# Antibody replacements against a SpoIIAA-like protein

The target is a SpoIIAA-like protein from Agitococcus, possibly a single domain of it, and the binder is an antibody Fv. All structures and outcomes here are computed predictions, and none comes from an experiment.

Target sequence: MTVTVDFEANQLLVLRGSGILTHEEFTQSKQAVAALLKQHGKLAIMIVIEEDFSQLQELADWHDTELDAFIQQHVTSLAILGSEKWSAAAQLFFLSGLVAFPIKYFPLAHEPLARAWLMP

Starting design: VH: EVQLVESGGGLVQPGGSLRLSCAASGFTISSSYMHWVRQAPGKGLEWVARIDPKDGDTRYADSVKGRFTISADTSKNTAYLQMNSLRAEDTAVYYCAKTFGRRGGFTLSVWGQGTLVTVSS VL: DIQMTQSPSSLSASVGDRVTITCRASQDSYDGIPIVVAWYQQKPGKAPKLLIYWNPLLASGVPSRFSGSGSGTDFTLTISSLQPEDFATYYCQQVRSDPVTFGQGTKVEIK

Predicted starting complex, target first:
């Protein structure tokens, strides 16, 4: 309920997060993303941190897995939408220094700009 | 259940050497970065060195570069700090610490209890 | 290297007070990505304990009276209602880049 994963026809994967993200929901989301990448190859990803998003519980204990490596190798670009207070933490979470794809953070009101940026 | 235990501290004369050990349990050290952080009596925290045990990459504070060597033995799940040419200003409690993993920045999630190194004539 | 400057160096407050501690980074970004700060609590004779792992996110098990805020170069740790067990020294740390760097610490004393 707090995370949705949708594949769009334009080779775009959209994740939306709300409320409190649990470790279980995060793990399930990664499995869903990896399955879609296996099926469709490399995709652009848009992550939307909804306004009612409140906490990244349990992610402090997150450890890299082979699944994380696979996902990172199959992403062409990442756009993150959210309020300003999450900008630095969200970018750090996704930019472990191990990714080769571009990442950009957008205000929630700027989804059309994020979509345009993902599809050059 | 994740634990770090430092050992090897003690009293040493200026110019002397010590080797500190940081034994890890509850995780594999190659899954994260291993750090040494020191604290002189009554002073703040000072980062000393870190190693990525997976590939052996190291970084050092300028104050210890050339004198201290951080290393890791993944088969023993242990990190080390070899301290040479010790000076009075190296007197501190030395903490071992680890990051969450190898991504998500350099937050030190788990700390050992520390081991005291005293450099005195 | 990114320098972290904490203030005040010490403060005294009563139980129930709202306490704020500030931390300023010498730059607002590293390699195009904003600075991220962690906060630690240290009691005398003990190792530091993680409070905020990526500002503003609380570490597991930390009481909700602790909060982190700020962005750019200026970051704040707030204790909304000081408790007797909050007597400690608090450190900020930038965690975005290698090498990590700490603020000089803020000692909080209960009146």
């Amino acid at each position: 309920m707090t995370v949705t994963v949708d594949f769009e026809a334009n080779q775009l994967l959209v994740l939306r997060g709300s409320g409190i993200l649990t470790h279980e929901e995060f793990t399930q989301s990664k499995q869903a993303v990896a399955a879609l990448l296996k099926q469709h190859g490399k995709l652009a990803i848009m992550i939307v941190i909804e306004e009612d998003f409140s906490q990244l519980q349990e992610l402090a204990d997150w450890h890299d897995t082979e699944l994380d490596a696979f996902i990172q190798q199959h992403v062409t670009s990442l756009a993150i939408l959210g309020s300003e207070k999450w900008s630095a933490a969200a970018q750090l979470f996704f930019l472990s220094g191990l990714v080769a794809f571009p990442i950009k953070y957008f205000p929630l009101a700027h989804e059309p700009l994020a979509r345009a940026w993902l599809m050059p | 259940e994740v634990q770090l235990v430092e050992s090897g501290g003690g009293l040493v004369q200026p110019g002397g050497s010590l080797r500190l050990s940081c034994a890890a349990s509850g995780f594999t050290i190659s899954s994260s970065y291993m750090h040494w952080v020191r604290q002189a009596p009554g002073k703040g925290l000072e980062w000393v060195a870190r190693i990525d045990p997976k590939d052996g990459d190291t970084r050092y504070a300028d104050s210890v570069k050339g004198r201290f060597t951080i290393s890791a033995d993944t088969s023993k799940n242990t990190a080390y700090l070899q301290m040479n040419s010790l000076r009075a200003e190296d007197t501190a409690v030395y903490y071992c610490a680890k990051t969450f993993g190898r991504r998500g920045g350099f937050t030190l999630s788990v700390w050992g209890q520390g081991t005291l190194v005293t450099v005195s004539s | 290297d990114i320098q972290m400057t904490q203030s005040p160096s010490s403060l005294s407050a009563s139980v129930g007070d709202r306490v704020t501690i500030t931390c300023r980074a010498s730059q607002d970004s590293y390699d195009g990505i904003p600075i991220v700060v962690a906060w630690y609590q240290q009691k005398p004779g003990k190792a530091p304990k993680l409070l905020i792992y990526w500002n503003p996110l609380l570490a597991s098990g930390v009481p909700s009276r602790f909060s982190g805020s700020g962005s750019g170069t200026d970051f704040t740790l707030t204790i909304s209602s000081l408790q007797p067990e909050d007597f400690a020294t608090y450190y900020c740390q930038q965690v975005r880049s290698d090498p990590v760097t700490f603020g000089q610490g803020t000692k909080v004393e209960i009146k």

Numbering is sequential along each chain. Antibody residues are labelled heavy-chain or light-chain, and all others belong to the target.

In the starting design, the light chain covers a largely hydrophobic helical surface and its neighbouring loops. In CDR-L1, light-chain Ile33 rests on Leu95, Pro34 on Ala88, and Val36 on Ala88 and Leu92. In CDR-L2, light-chain Trp54 meets Leu92 and Phe93, Pro56 meets Trp86, and Leu57 lies against Gln55, Leu56 and Trp86. Light-chain Tyr53, in the framework, hydrogen-bonds to the backbone of Leu56.

CDR-H3 reaches the target's loops. Heavy-chain Phe100 sits on Ala60, while heavy-chain Arg103 lies against Trp62, hydrogen-bonds to Ser96 and forms a salt bridge with Asp64.

Each mutant is built on and compared with the best design so far, called the reference.

## 1. Light-chain I35V, N55W and R96G

With light-chain I35V, N55W and R96G together, the mutant ranks worse than the starting design. The original residues, one in each light-chain CDR, only graze Ala88, Ala89 and Leu92, respectively. The mutant has no reliable pose, so its contacts cannot be read. A bulky tryptophan may crowd the helix, or glycine may loosen CDR-L3, but the effects cannot be separated.

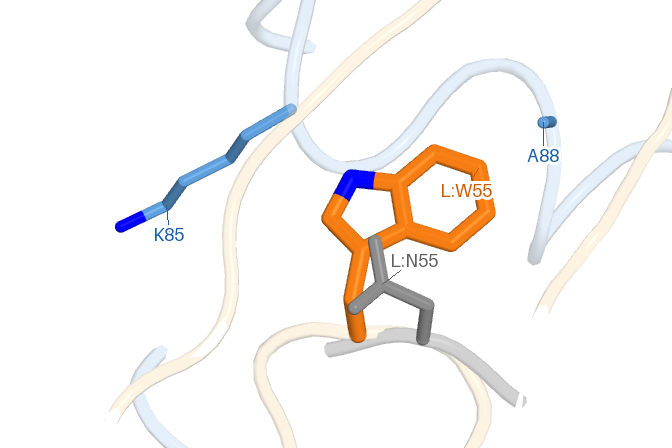
Light-chain N55W beside target Lys85 and Ala88, with the old side chain in gray, the new one in orange and target residues in blue. The close-ups each come from a single predicted structure, whose polar contacts are dashed; the text goes by what most predictions agree on, which may be fewer bonds.

## 2. Heavy-chain R103S

Predicted affinity decreases with heavy-chain R103S. Arginine spans Trp62, Asp64 and Ser96, combining a long packing surface with a positive charge. Serine offers neither, which plausibly explains the loss, although the mutant's placement is too uncertain to confirm it.

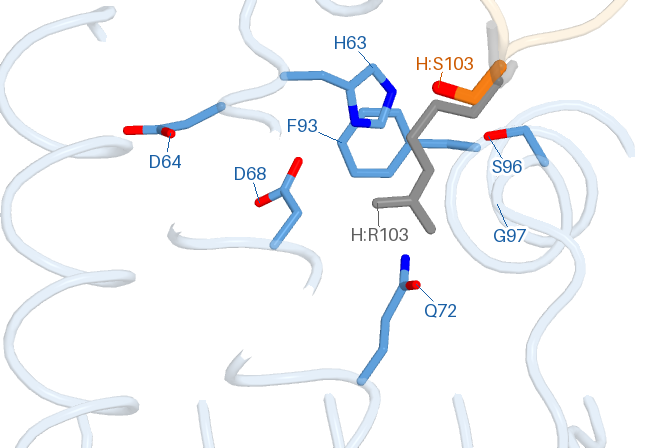
Heavy-chain R103S with target residues including Asp64, Asp68, Phe93 and Ser96.

## 3. Heavy-chain R103L

Heavy-chain R103L also scores below the reference, again without a dependable pose. Leucine restores some hydrophobic bulk but cannot pair with Asp64 or hydrogen-bond to Ser96. Together with the serine mutant, this suggests that the position needs arginine's reach, its charged tip, or both.

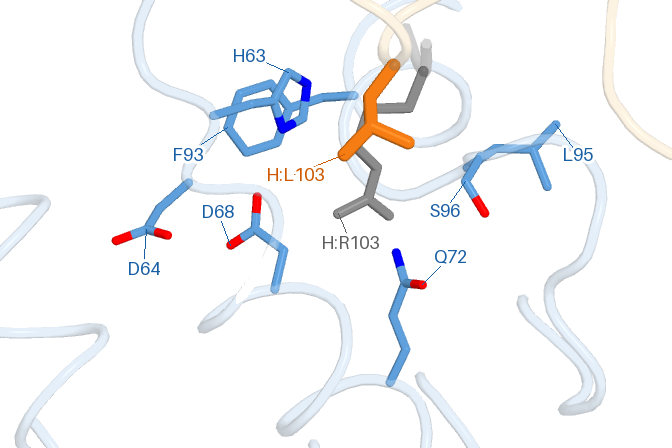
Heavy-chain R103L with target residues including Asp64, Asp68, Leu95 and Ser96.

## 4. Light-chain P34I

The light-chain P34I mutant is predicted to bind more weakly. Proline sits against Ala88, and the model cannot place the isoleucine version with confidence. Both side chains are nonpolar, so the difference may lie in proline's compact ring and the restraint it puts on the CDR-L1 backbone.

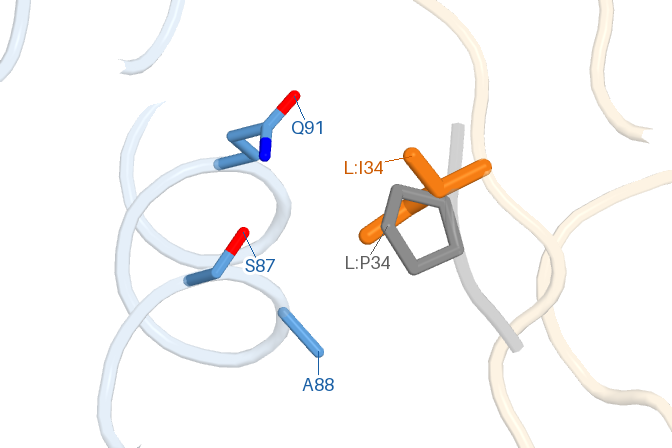
Light-chain P34I next to target Ser87, Ala88 and Gln91.

## 5. Light-chain I33S

Light-chain I33S ranks better and becomes the reference. Isoleucine's packing against Leu95 gives way to a faint contact between serine and Ser96.

The surroundings adjust. Heavy-chain Arg103 trades its packing on Trp62 for Leu95, and light-chain Arg96 settles against Leu92 and hydrogen-bonds to the backbone of Ser96. The smaller side chain probably helps by letting these arginines engage the target differently.

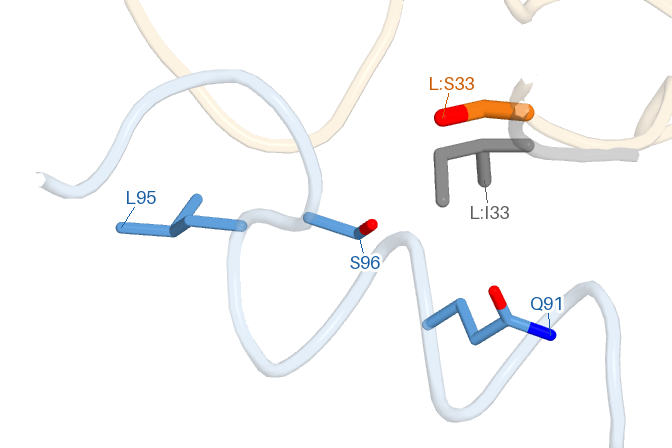
Light-chain I33S near target Gln91, Leu95 and Ser96.

## 6. Light-chain P34N

Light-chain P34N comes out far behind in the prediction. In the reference, proline contacts both Ala88 and Gln91, whereas the mutant yields no trustworthy pose. A branched nonpolar residue and a small polar one have now both fallen short, which points toward the ring's shape or rigidity as the useful feature.

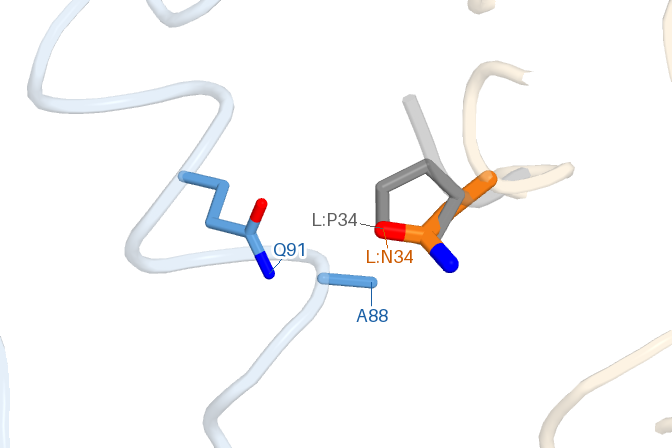
Light-chain P34N, laid onto the earlier design's pose, with target Ala88 and Gln91.

## 7. Heavy-chain G104A, light-chain V36L and L58A

Combining heavy-chain G104A with light-chain V36L and L58A lowers predicted affinity sharply. In the reference, heavy-chain Gly104 skims Leu92 and Leu95, light-chain Val36 fits against Ala88 and Leu92, and the backbone of light-chain Leu58 hydrogen-bonds to Gln55.

Two of the replacements add bulk beside Leu92, so crowding is possible. With three changes and an unresolved pose, however, none can be singled out.

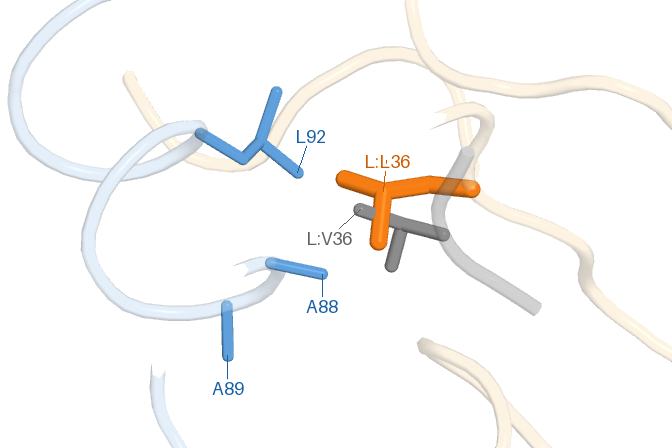
Light-chain V36L facing target Ala88, Ala89 and Leu92.

## 8. Light-chain Y53F, W54M and L58M

The mutant carrying light-chain Y53F, W54M and L58M scores far above the reference, and all three replacements are carried forward.

Light-chain Tyr53 lies against Leu59 and hydrogen-bonds to the backbone of Leu56. Phenylalanine gives up that bond and nestles among Leu56, Leu59 and Phe93. Light-chain Met54 keeps tryptophan's contacts with Ala89, Leu92 and Phe93 but releases Leu59. Light-chain Met58 only brushes Gln55, Leu56 and Leu59, without the earlier backbone hydrogen bond.

The heavy chain adjusts too. Its Ser31 reaches His63, and the backbone of its Arg102 hydrogen-bonds to Asp64. Heavy-chain Arg103 gains Phe26 while losing Leu95 and the Asp64 salt bridge, and heavy-chain Phe100 leaves Ala60.

A nonpolar ring beside a flexible methionine may fit this hydrophobic patch better than tyrosine beside tryptophan, but the gain belongs to the set.

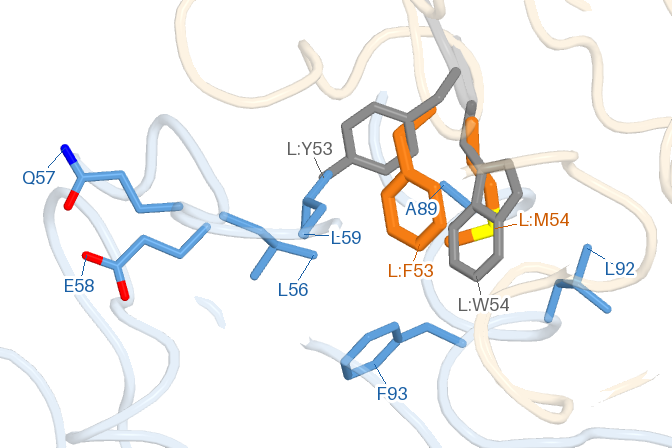
Light-chain W54M and Y53F among target residues including Leu56, Leu59, Leu92 and Phe93.

## 9. Heavy-chain F100L

Predicted affinity increases with heavy-chain F100L, making this mutant the reference. Phenylalanine presses on Leu59 and Trp62, whereas leucine only lightly meets the loop from Leu59 to Trp62.

Heavy-chain Arg102 and Arg103 both gain packing against Leu95, although the former loses its backbone hydrogen bond to Asp64. Light-chain Met54 lets go of Ala89, and light-chain Leu57 of the target's Phe53. Leucine's own contacts do not explain the gain; its smaller size may let CDR-H3 seat more comfortably.

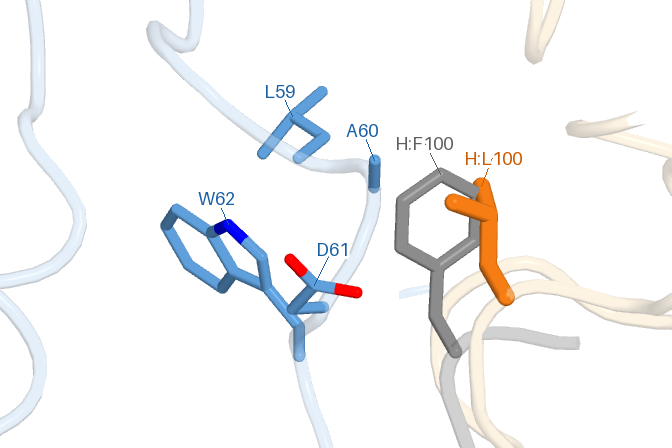
Heavy-chain F100L beside target Leu59, Ala60, Asp61 and Trp62.

## 10. Light-chain R96L

With light-chain R96L, the design is predicted to bind much more weakly. Arginine lies along Leu92 and hydrogen-bonds to the backbone of Ser96. Leucine cannot make that bond and scarcely reaches Leu92.

Heavy-chain Arg102 also loses Leu95. New packing of heavy-chain Leu100 on Trp62 and light-chain Leu57 on the target's Phe53 does not compensate. This CDR-L3 position appears to need a long side chain ending in a hydrogen-bond donor.

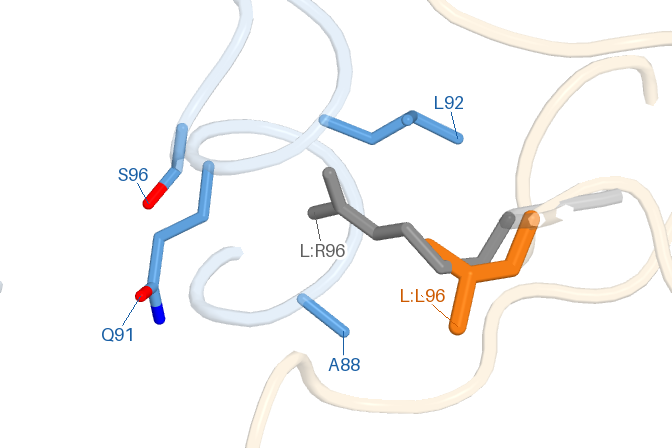
Light-chain R96L with target Ala88, Gln91, Leu92 and Ser96.

## 11. Heavy-chain G101E, light-chain P34L and R96W

Heavy-chain G101E with light-chain P34L and R96W ranks far worse, and no convincing pose emerges. The mutant removes the proline on Ala88 and Gln91 and the arginine linking Leu92 and Ser96, both sensitive to single replacements. It also adds a negative charge where glycine grazes Trp62, in a loop containing Asp61 and Asp64. Any of these could contribute.

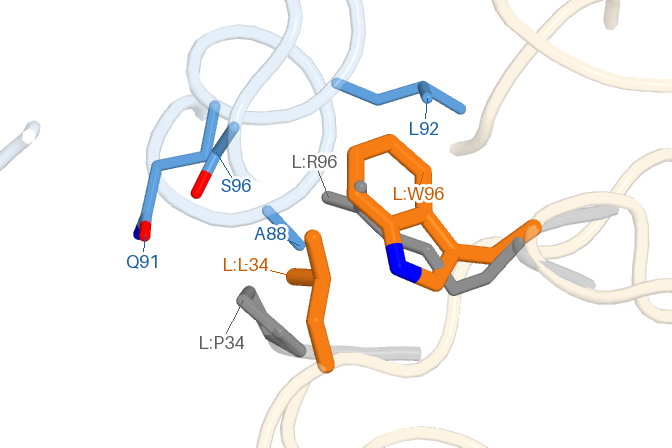
Light-chain R96W and P34L, laid onto the earlier design's pose, with target Ala88, Gln91, Leu92 and Ser96.

## 12. Heavy-chain K98R and S109W, light-chain I35E

Together, heavy-chain K98R and S109W and light-chain I35E score far below the reference. Heavy-chain Arg98 forms a salt bridge with Asp61, which lysine only approaches. Heavy-chain Trp109 rests on Leu59, where serine has no lasting contact.

Meanwhile, light-chain Glu35 loses isoleucine's slight contact with Ala88, and the adjacent light-chain Pro34 comes off Ala88 and Gln91. Disturbing CDR-L1 may cost more than the new contacts return, though the responsible replacement is unknown.

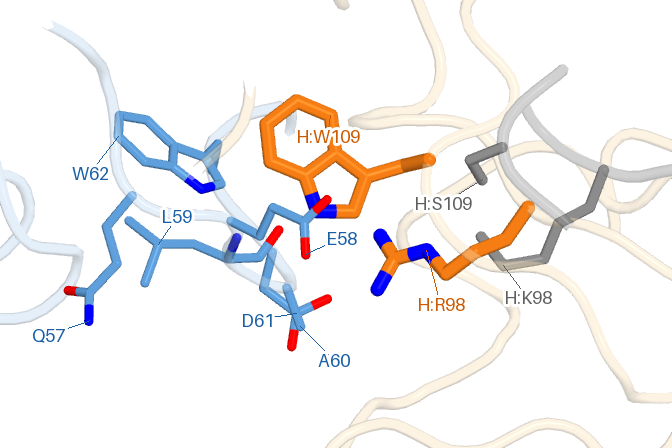
Heavy-chain S109W and K98R along the target stretch from Gln57 to Trp62, including Leu59 and Asp61.

## 13. Heavy-chain R102K

Heavy-chain R102K leaves predicted affinity about the same, and the reference stays. Arginine lies against Asp64 and Leu95 and now forms a salt bridge with Asp64. Lysine preserves all of this and also meets Leu98. A long, positively charged side chain seems sufficient here.

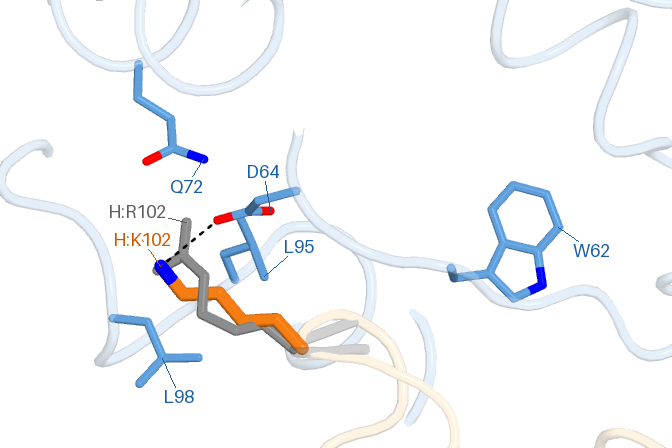
Heavy-chain R102K with target residues including Asp64, Leu95 and Leu98.

## 14. Heavy-chain G105Q

Heavy-chain G105Q falls far behind in the prediction. Glycine just skims Leu92, while glutamine reaches Leu95. Heavy-chain Arg102 then loses both Leu95 and its salt bridge with Asp64, and heavy-chain Arg103 loses Phe26. The added side chain probably takes up room or reshapes CDR-H3, displacing more useful contacts.

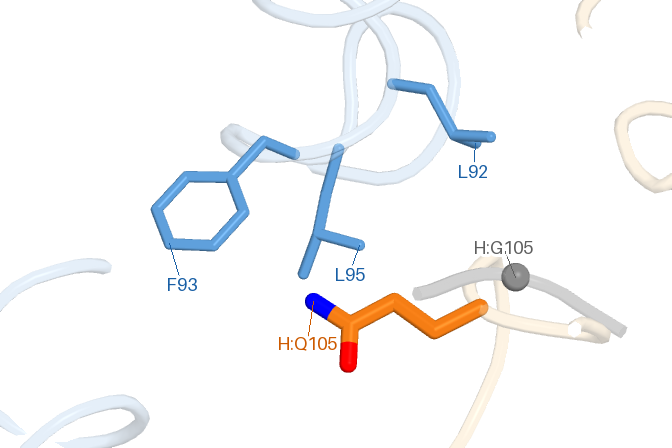
Heavy-chain G105Q near target Leu92, Phe93 and Leu95.

## The final design

The best design is mutant 9, which carries light-chain I33S, Y53F, W54M and L58M and heavy-chain F100L. It ranks far better than the starting design, and its interface is predicted with confidence.

Final design: VH: EVQLVESGGGLVQPGGSLRLSCAASGFTISSSYMHWVRQAPGKGLEWVARIDPKDGDTRYADSVKGRFTISADTSKNTAYLQMNSLRAEDTAVYYCAKTLGRRGGFTLSVWGQGTLVTVSS VL: DIQMTQSPSSLSASVGDRVTITCRASQDSYDGSPIVVAWYQQKPGKAPKLLIFMNPLMASGVPSRFSGSGSGTDFTLTISSLQPEDFATYYCQQVRSDPVTFGQGTKVEIK

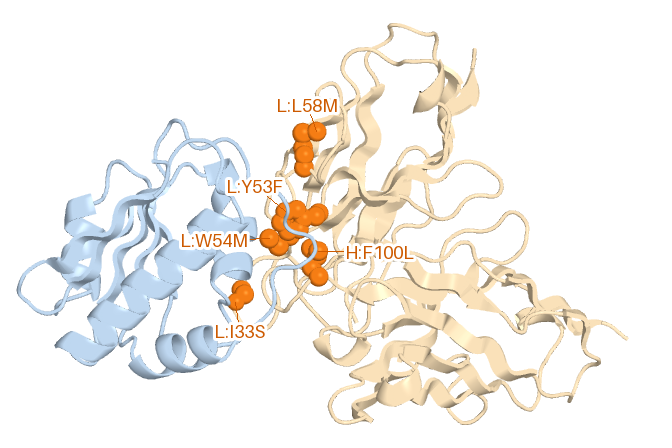
The whole final complex, with the target in pale blue, the binder in pale orange and side chains that differ from the start as orange spheres.

## What this target wants from a binder

The predictions favor nonpolar coverage of the helical surface and the adjoining Leu56 and Leu59. Light-chain Phe53 covers those two leucines, and light-chain Met54 covers Leu92 and Phe93. Light-chain Pro34, Val36, Pro56 and Leu57 extend the patch across Ala88, Gln91 and Trp86, while the backbone of light-chain Met58 hydrogen-bonds to Gln55 in the final model. Of these positions, only 34 is tested alone, and there proline is preferred.

They also favor long, basic side chains that both pack and make polar bonds. Heavy-chain position 102 accepts arginine or lysine for Asp64 and Leu95. Heavy-chain Arg103 ends up against Phe26, Phe93 and Leu95, pairing with Asp68 and hydrogen-bonding to the backbone of Phe93. Light-chain Arg96 links Leu92 to the backbone of Ser96.

Nearby, smaller residues do better: serine at light-chain 33, which finally hydrogen-bonds to Ser96, leucine at heavy-chain 100 and glycine at heavy-chain 105. The predictions argue against swapping heavy-chain Arg103 or light-chain Arg96 for shorter, neutral residues, disturbing light-chain Pro34, or adding a contact that dislodges the CDR-H3 arginines.